Biochemist: The target is a bacterial long-chain-fatty-acid--CoA ligase: MENDLKQTRWVSQAVMYGDRRPYPVMLITLDEEEIVPWAQAQGIEDTSIAALSRHPQVLELIQGELDRANARYAQVEQVKRFFILDHDLSQETGELTPTLKVKRNVVNEKYAESFSALYG

The starting nanobody, numbered sequentially along its chain, is: QVQLVESGGGLVQAGGSLRLSCAASGRDVSPDTFGWFRQAPGKEREFVAVVFDSGSSTDYAHSVKGRFTISRDNAKNTVYLQMNSLKPEDTAVYYCAVVVGLREGIYYLYWGQGTQVTVSS

This is the structural model for those sequences.
């Protein structure tokens, strides 16, 4: 699932969460080099990542990609909710390794309350 | 939890008008951004219109600009889509959507159930 979303044009990082939870959820970060030109083509004025992460057209775009990816998995494996982070994960903040891999324990701890918000 | 209920759909002849309503409940949505989307049979869902939390900023898909107007009445917790000069290609299920801040930096898009609009030639 994570790799499917990371292969989409618009997504920089996809981090699945759901251990001991009713269903999987996902943290998404946007690929600035891809999403900004797309947003400009849609006529979106504020193309900052923070603004795009809350923009209904961007949220619907990512929902569409998730729906397509989910179609390949059993219902219990499907990601039910996501959020788009208002910035990308980085090595500078300690969220990525020097080889640009996600430090899952760091992300899970840092965004624990954010993931919890997706469950109601 | 926010709930969205669309109404005002129906059958209309080409050149006619309809006004869709989207009533929100379960929270005060006055700070939230609203959108209208639509999906025709066999097609992907597409953007129609957005009204931002300021209420003064709106935007539209190219295919509806000049014919459709999105507006909001925060006192009634309701968003409207005025659709004029309707064409058969406007036939679709119309969905209201709201971008809700669950907490700072965490936004989620909630959807209504949709209302059918059918434009006959």
């Amino acid at each position: 699932m994570e790799n499917d979303l990371k292969q989409t044009r618009w997504v920089s990082q996809a981090v699945m969460y759901g251990d001991r939870r009713p269903y999987p959820v996902m943290l998404i970060t946007l690929d600035e080099e891809e999403i900004v030109p797309w947003a400009q083509a849609q006529g979106i004025e504020d193309t900052s990542i923070a603004a795009l992460s809350r923009h209904p057209q961007v949220l619907e775009l990512i929902q569409g990609e998730l729906d397509r990816a989910n179609a390949r998995y059993a219902q219990v494996e499907q990601v039910k909710r996501f959020f788009i982070l208002d910035h990308d994960l980085s090595q500078e903040t300690g969220e990525l390794t020097p080889t640009l891999k996600v430090k899952r324990n760091v992300v899970n701890e840092k965004y624990a309350e954010s993931f919890s918000a997706l469950y109601g | 939890q926010v709930q969205l209920v669309e109404s005002g759909g129906g059958l209309v002849q080409a050149g006619g008008s309809l006004r869709l309503s989207c009533a929100a409940s379960g929270r005060d949505v006055s700070p939230d951004t609203f959108g209208w989307f639509r999906q025709a049979p066999g097609k992907e869902r597409e953007f129609v219109a957005v009204v931002f939390d300021s209420g003064s900023s709106t935007d539209y898909a190219h295919s509806v600009k000049g014919r459709f107007t999105i507006s909001r009445d925060n006192a009634k917790n309701t968003v409207y889509l005025q659709m004029n000069s309707l064409k058969p290609e406007d036939t679709a299920v119309y969905y209201c959507a709201v971008v809700v801040g669950l907490r700072e930096g965490i936004y989620y898009l909630y959807w209504g159930q949709g209302t059918q609009v059918t434009v006959s030639s």

Structural biologist: All the structures and binding effects here come from a prediction model, not from laboratory measurement.

Biochemist: What does Arg103→Asn/Ile106→Asn, in CDR3, do to the binder's affinity?

Structural biologist: It lowers the predicted affinity. In the parent, our best design so far, Arg103 forms a salt bridge with target Glu113 and a hydrogen bond with Ser114, while Ile106 packs against target Phe83 and Ser114. Asn103 finds no stable partner, Asn106 only grazes target Phe83 and Ile84, and the pose shifts. A charge and a hydrophobic group go together, so neither takes the blame alone.

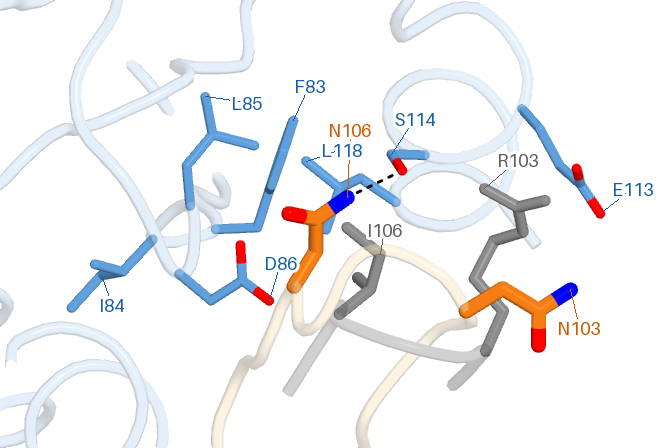
Arg103→Asn/Ile106→Asn near target Phe83, Glu113 and Ser114, with old side chains gray, new ones orange and target residues blue. The close-ups each come from a single predicted structure, whose polar contacts are dashed; the discussion ignores those that don't recur across predictions.

Biochemist: True or false: Val99→Thr, also in CDR3, weakens binding.

Structural biologist: True, it is predicted to be far weaker. Val99 rests against target Arg54, Pro56 and Leu59. Threonine keeps two of those contacts and hydrogen-bonds to the Arg54 backbone, but loses Pro56. The two side chains are similar in shape, so I infer that this patch prefers a methyl to a hydroxyl.

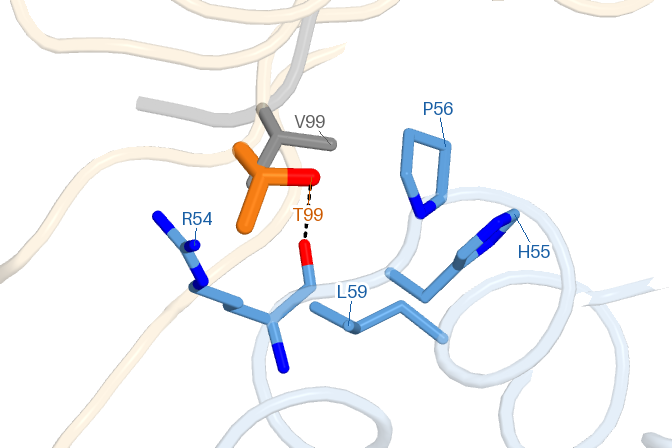
Val99→Thr beside target Arg54, His55, Pro56 and Leu59.

Biochemist: Is the Val99→Ala variant likely to gain or lose affinity?

Structural biologist: Likely to lose a great deal. No reliable binding pose emerges. Alanine is nonpolar, but probably too small to span target Arg54, Pro56 and Leu59 as valine does.

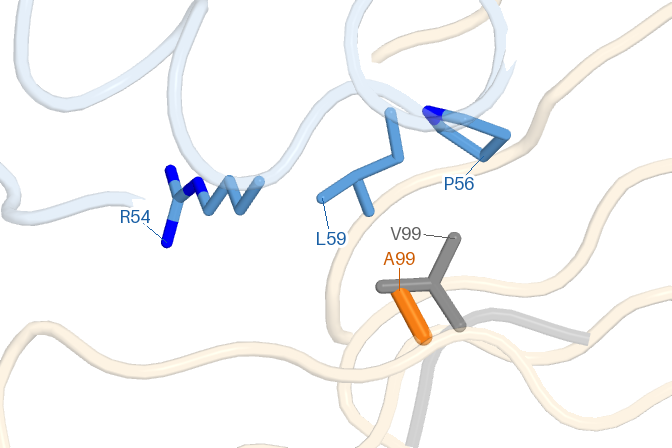
Val99→Ala with target Arg54, Pro56 and Leu59.

Biochemist: What does Val99→Asp do?

Structural biologist: It sharply lowers predicted affinity, again leaving the pose uncertain. Target Arg54 might look like a partner for aspartate, but burying a charge against Pro56 and Leu59 presumably costs too much.

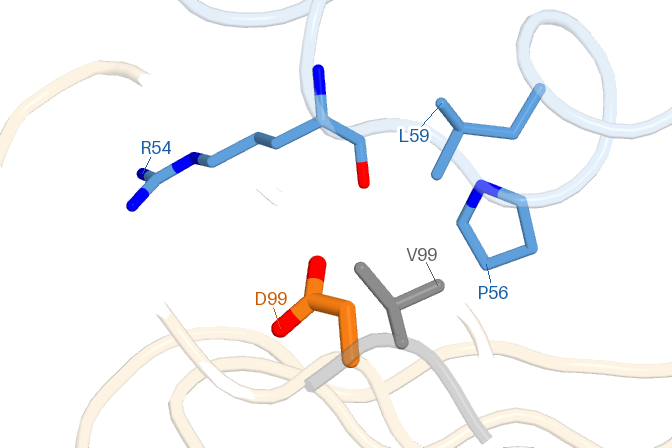
Val99→Asp with target Arg54, Pro56 and Leu59.

Biochemist: True or false: Val99→Ala/Tyr107→Ala makes a weaker binder.

Structural biologist: True, much weaker in the model. Ala99 only brushes target Leu59. CDR3's Tyr107 lies against target Arg54, whereas Ala107 just skims Phe82, Phe83 and Leu118. Binder residues 102, 103 and 106 lose packing too. Val99→Ala is already very damaging alone, so this says little about Tyr107.

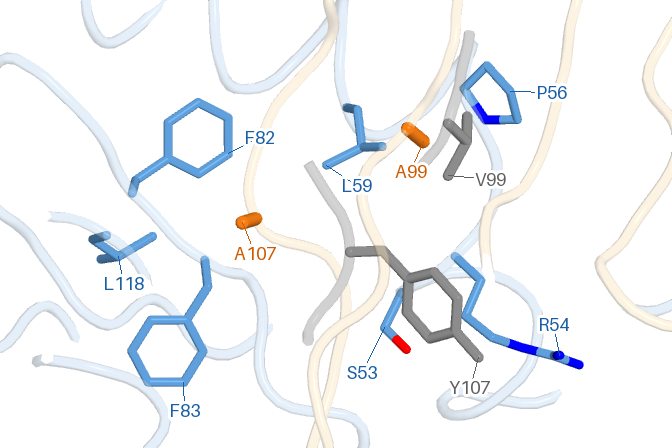
Val99→Ala/Tyr107→Ala amid target Arg54, Pro56, Leu59 and Phe83.

Biochemist: Would Asp53→Glu, in CDR2, gain or lose affinity?

Structural biologist: It is expected to gain, and becomes the parent. Glutamate carries the same charge on a longer side chain, but neither residue holds a steady target contact here, and binder Val99 loses its packing on target Arg54. The contacts don't explain the gain.

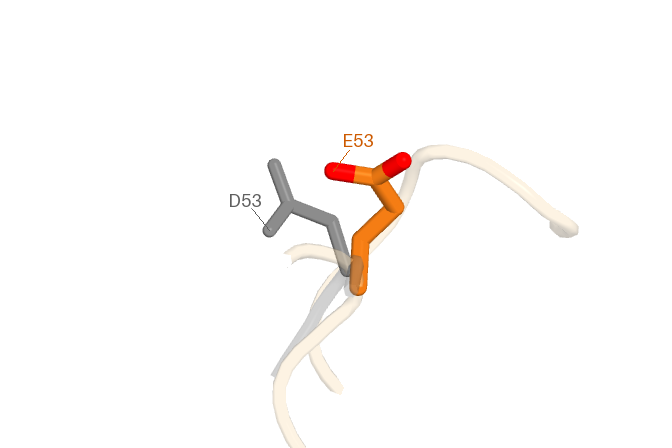
Asp53→Glu, with no target residue close enough to draw.

Biochemist: What does Tyr108→Val do in CDR3?

Structural biologist: It greatly lowers predicted affinity, and the model cannot place the binder with confidence. In the starting design, Tyr108 packs against Arg81 on a target strand. A short, branched valine may lack the reach to engage that surface.

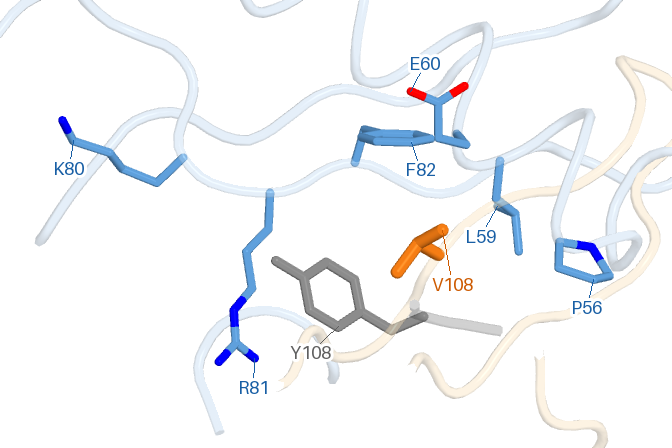
Tyr108→Val laid onto the earlier design's pose, near target Leu59, Arg81 and Phe82.

Biochemist: True or false: Glu104→Gly, in the same loop, weakens binding.

Structural biologist: False, predicted binding strengthens, and this is the new parent. Glu104 has no lasting target contact, and glycine only grazes target Asp86 and His87. Elsewhere, binder Tyr108 gains packing on target Leu118 and framework Arg45 on target Glu60, although binder Arg103 loses its salt bridge to Glu113. Glycine may let the loop settle better, or remove a negative charge from near target Asp86.

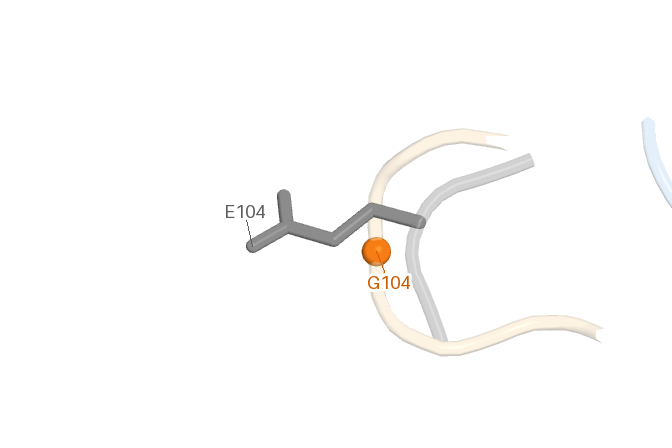
Glu104→Gly, with the old binder laid onto the new pose and no target residue close enough to draw.

Biochemist: On this parent, is Val99→Thr likely to gain or lose?

Structural biologist: Likely to lose heavily. Threonine again hydrogen-bonds to the backbone of target Arg54 and gives up Pro56. Binder Phe47 and Val50 pick up target His55, and binder Phe52 picks up Arg54, evidently without compensating.

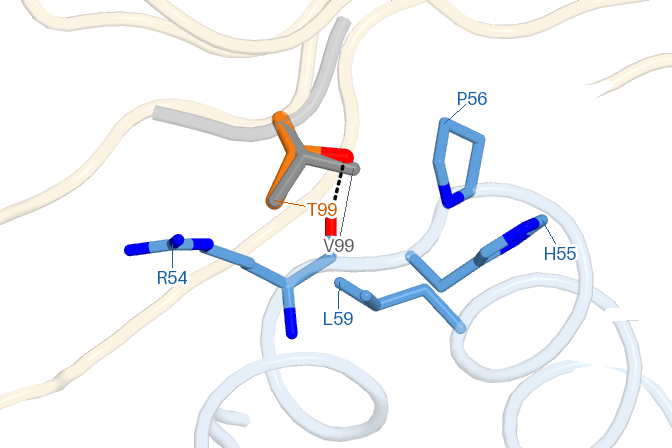
Val99→Thr with target Arg54, His55, Pro56 and Leu59.

Biochemist: What does Thr33→Val/Val99→Thr do?

Structural biologist: It lowers computed affinity a long way. In CDR1, Val33 keeps threonine's contact with target Pro56 and adds Arg54, but Thr99 still misses Pro56. A valine nearby does not appear to stand in for one at 99.

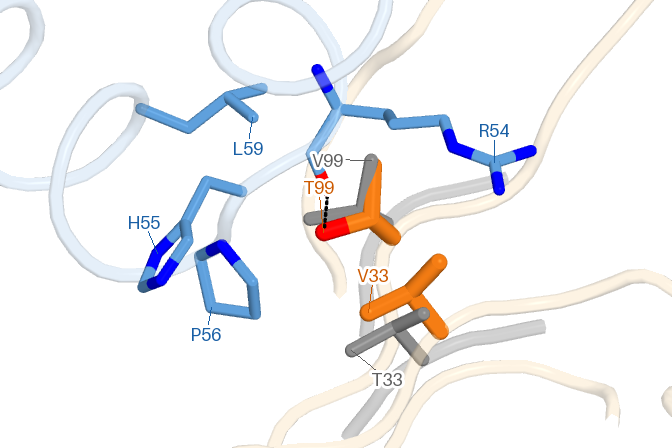
Thr33→Val/Val99→Thr around target Arg54, Pro56 and Leu59.

Biochemist: True or false: Ile106→Gly/Tyr108→Glu makes a weaker binder.

Structural biologist: False, it is modelled as stronger and is carried forward. In the parent, Ile106 lies on target Phe83 and Ser114, while Tyr108 packs on Phe83, Ala117 and Leu118 and hydrogen-bonds to the Ser114 backbone. Gly106 makes only glancing contact, but Glu108 forms a salt bridge with target Arg81. Binder Leu102 takes over Phe83 and Ser114, and Arg103 returns to target Glu113. The charge pair and the repacking may both help, but the two replacements can't be credited separately.

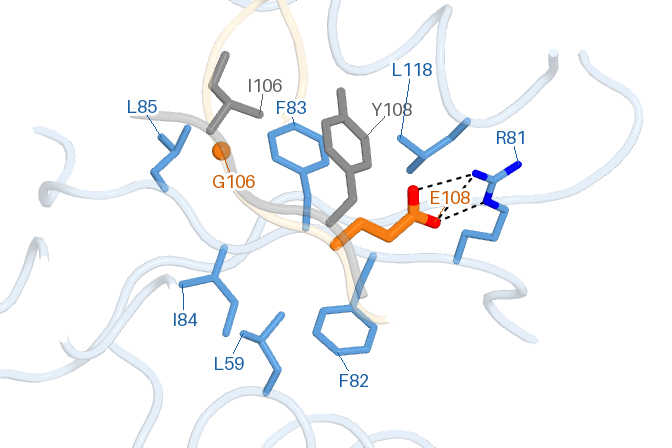
Ile106→Gly/Tyr108→Glu near target Arg81, Phe83 and Leu118.

Biochemist: Would Tyr107→Gly/Tyr110→Asp, both in CDR3, gain or lose affinity?

Structural biologist: It is expected to lose substantially. Tyr107 packs on target Ser53 and Arg54 and shares a backbone hydrogen bond with Ile84, while Tyr110 hydrogen-bonds to target Arg81. Those contacts all go, and Asp110 finds no steady partner despite its charge. Also lost are two links the parent has by now: binder Glu53's salt bridge to target Arg54 and Gly104's backbone hydrogen bond to target Ser114. Either replacement could be responsible.

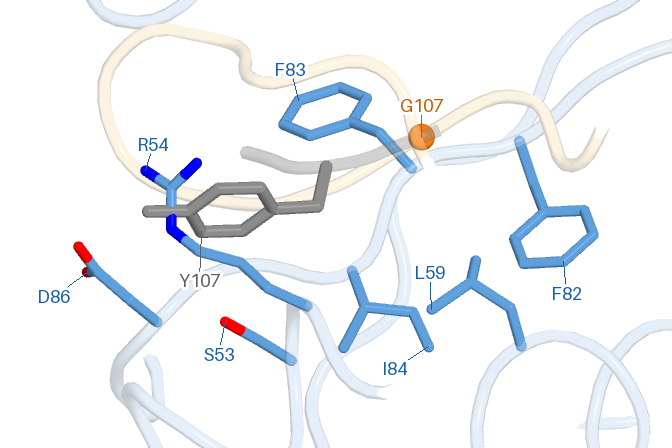
Tyr107→Gly near target Ser53, Arg54, Phe83 and Ile84.

Biochemist: What does Tyr107→Arg do?

Structural biologist: It lowers predicted affinity. Arginine retains the packing on target Ser53 and Arg54 and the backbone bond to Ile84, though binder Leu109 comes away from target Glu60. The contacts explain little, but an aromatic ring plausibly suits target Arg54 better than another positive charge does.

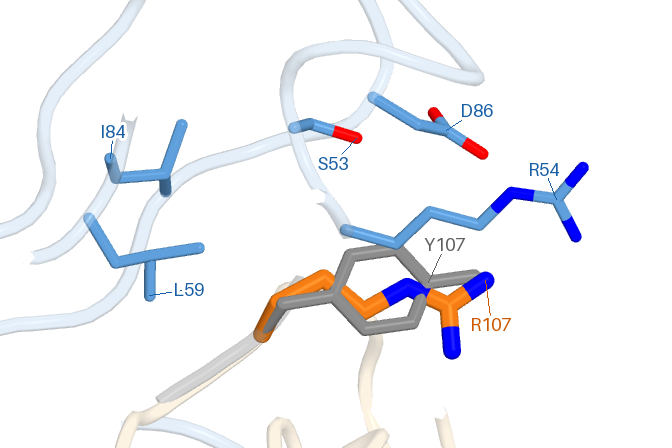
Tyr107→Arg beside target Ser53, Arg54 and Ile84.

Biochemist: True or false: Gly35→Asn/Gly105→Ala weakens binding.

Structural biologist: True, by prediction. In CDR1, Asn35 packs on target Pro56, which glycine hardly reaches. In CDR3, Ala105 keeps the backbone hydrogen bond to target Ser114 and adds contact with Tyr111. However, binder Thr33 loses target Pro56, Phe52 loses His55, and Glu53 loses its salt bridge to Arg54. The added bulk, at one site or both, may displace better contacts.

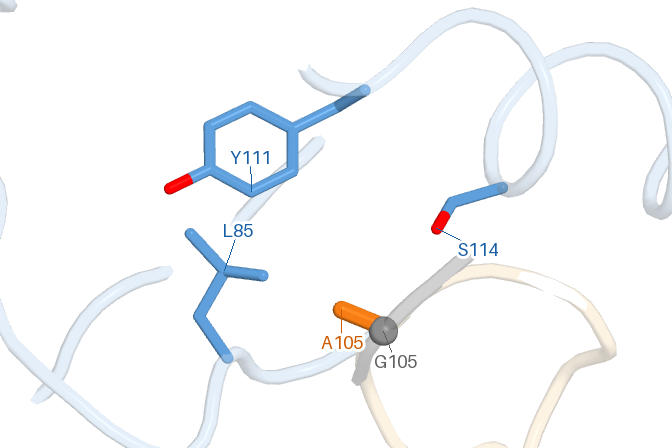
Gly105→Ala near target Leu85, Tyr111 and Ser114.

Biochemist: Is Val99→Trp likely to gain or lose affinity?

Structural biologist: Likely to lose a lot. Tryptophan touches target Arg54 and Leu59 but not Pro56, and the pose moves. Binder Asp32 gains a salt bridge to target Arg54, but Thr33 leaves Pro56, and framework Phe37 and Arg45 lose their packing and salt bridge, respectively, with target Glu60. The ring seems too large for the space.

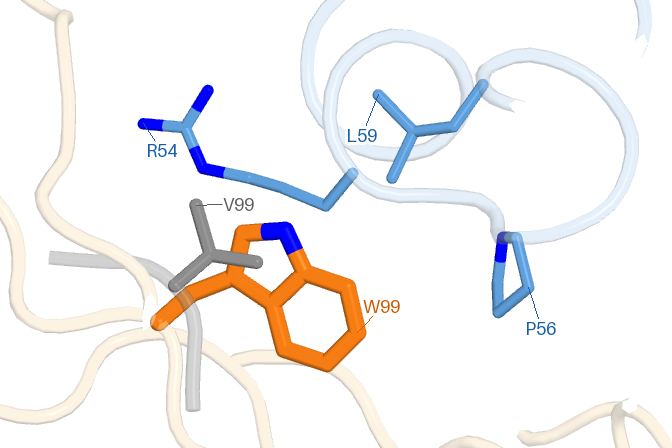
Val99→Trp, with the old binder laid onto the new pose, near target Arg54, Pro56 and Leu59.

Biochemist: Which design is best overall?

Structural biologist: The one carrying Asp53→Glu/Glu104→Gly/Ile106→Gly/Tyr108→Glu. It is predicted to bind far better than the start, with a confidently modelled interface.

Its sequence is: QVQLVESGGGLVQAGGSLRLSCAASGRDVSPDTFGWFRQAPGKEREFVAVVFESGSSTDYAHSVKGRFTISRDNAKNTVYLQMNSLKPEDTAVYYCAVVVGLRGGGYELYWGQGTQVTVSS

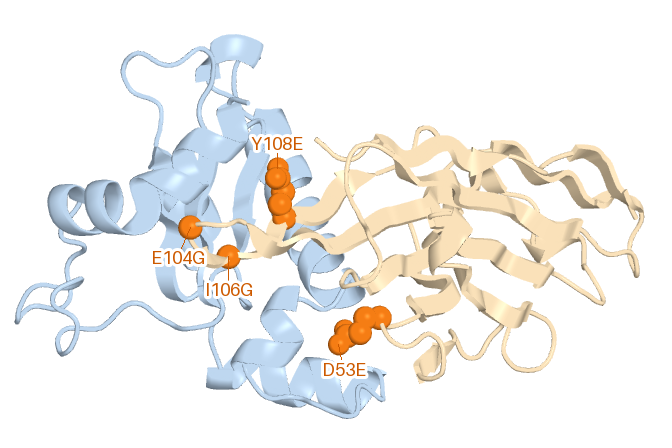
The whole final complex, with the target pale blue, the binder pale orange and side chains that differ from the start as orange spheres.

Biochemist: What does this target want from a binder?

Structural biologist: The predictions favor a snug, nonpolar valine at binder position 99, against target Arg54, Pro56 and Leu59. Around it, binder Thr33, Phe37 and Val50 cover Pro56, Phe52 meets His55, and Phe47 meets Gln57. Binder Leu109 and Trp111 pack along the same target helix at Glu60.

The favored design also pairs opposite charges: binder Arg45 with target Glu60, Glu53 with Arg54, Glu108 with Arg81 and, perhaps less crucially, Arg103 with Glu113. In CDR3, it keeps hydrophobic Leu102 on target Phe83, aromatic Tyr107 on target Arg54, and Tyr110 hydrogen-bonded to target Arg81. Glycines fill 104 to 106, the first two offering their backbone to target Ser114.

The predictions argue against smaller, bulkier, polar or charged residues at 99, arginine at 107 and valine at 108. They also disfavor removing the tyrosines at 107 and 110 together, or enlarging the glycines at 35 and 105 together.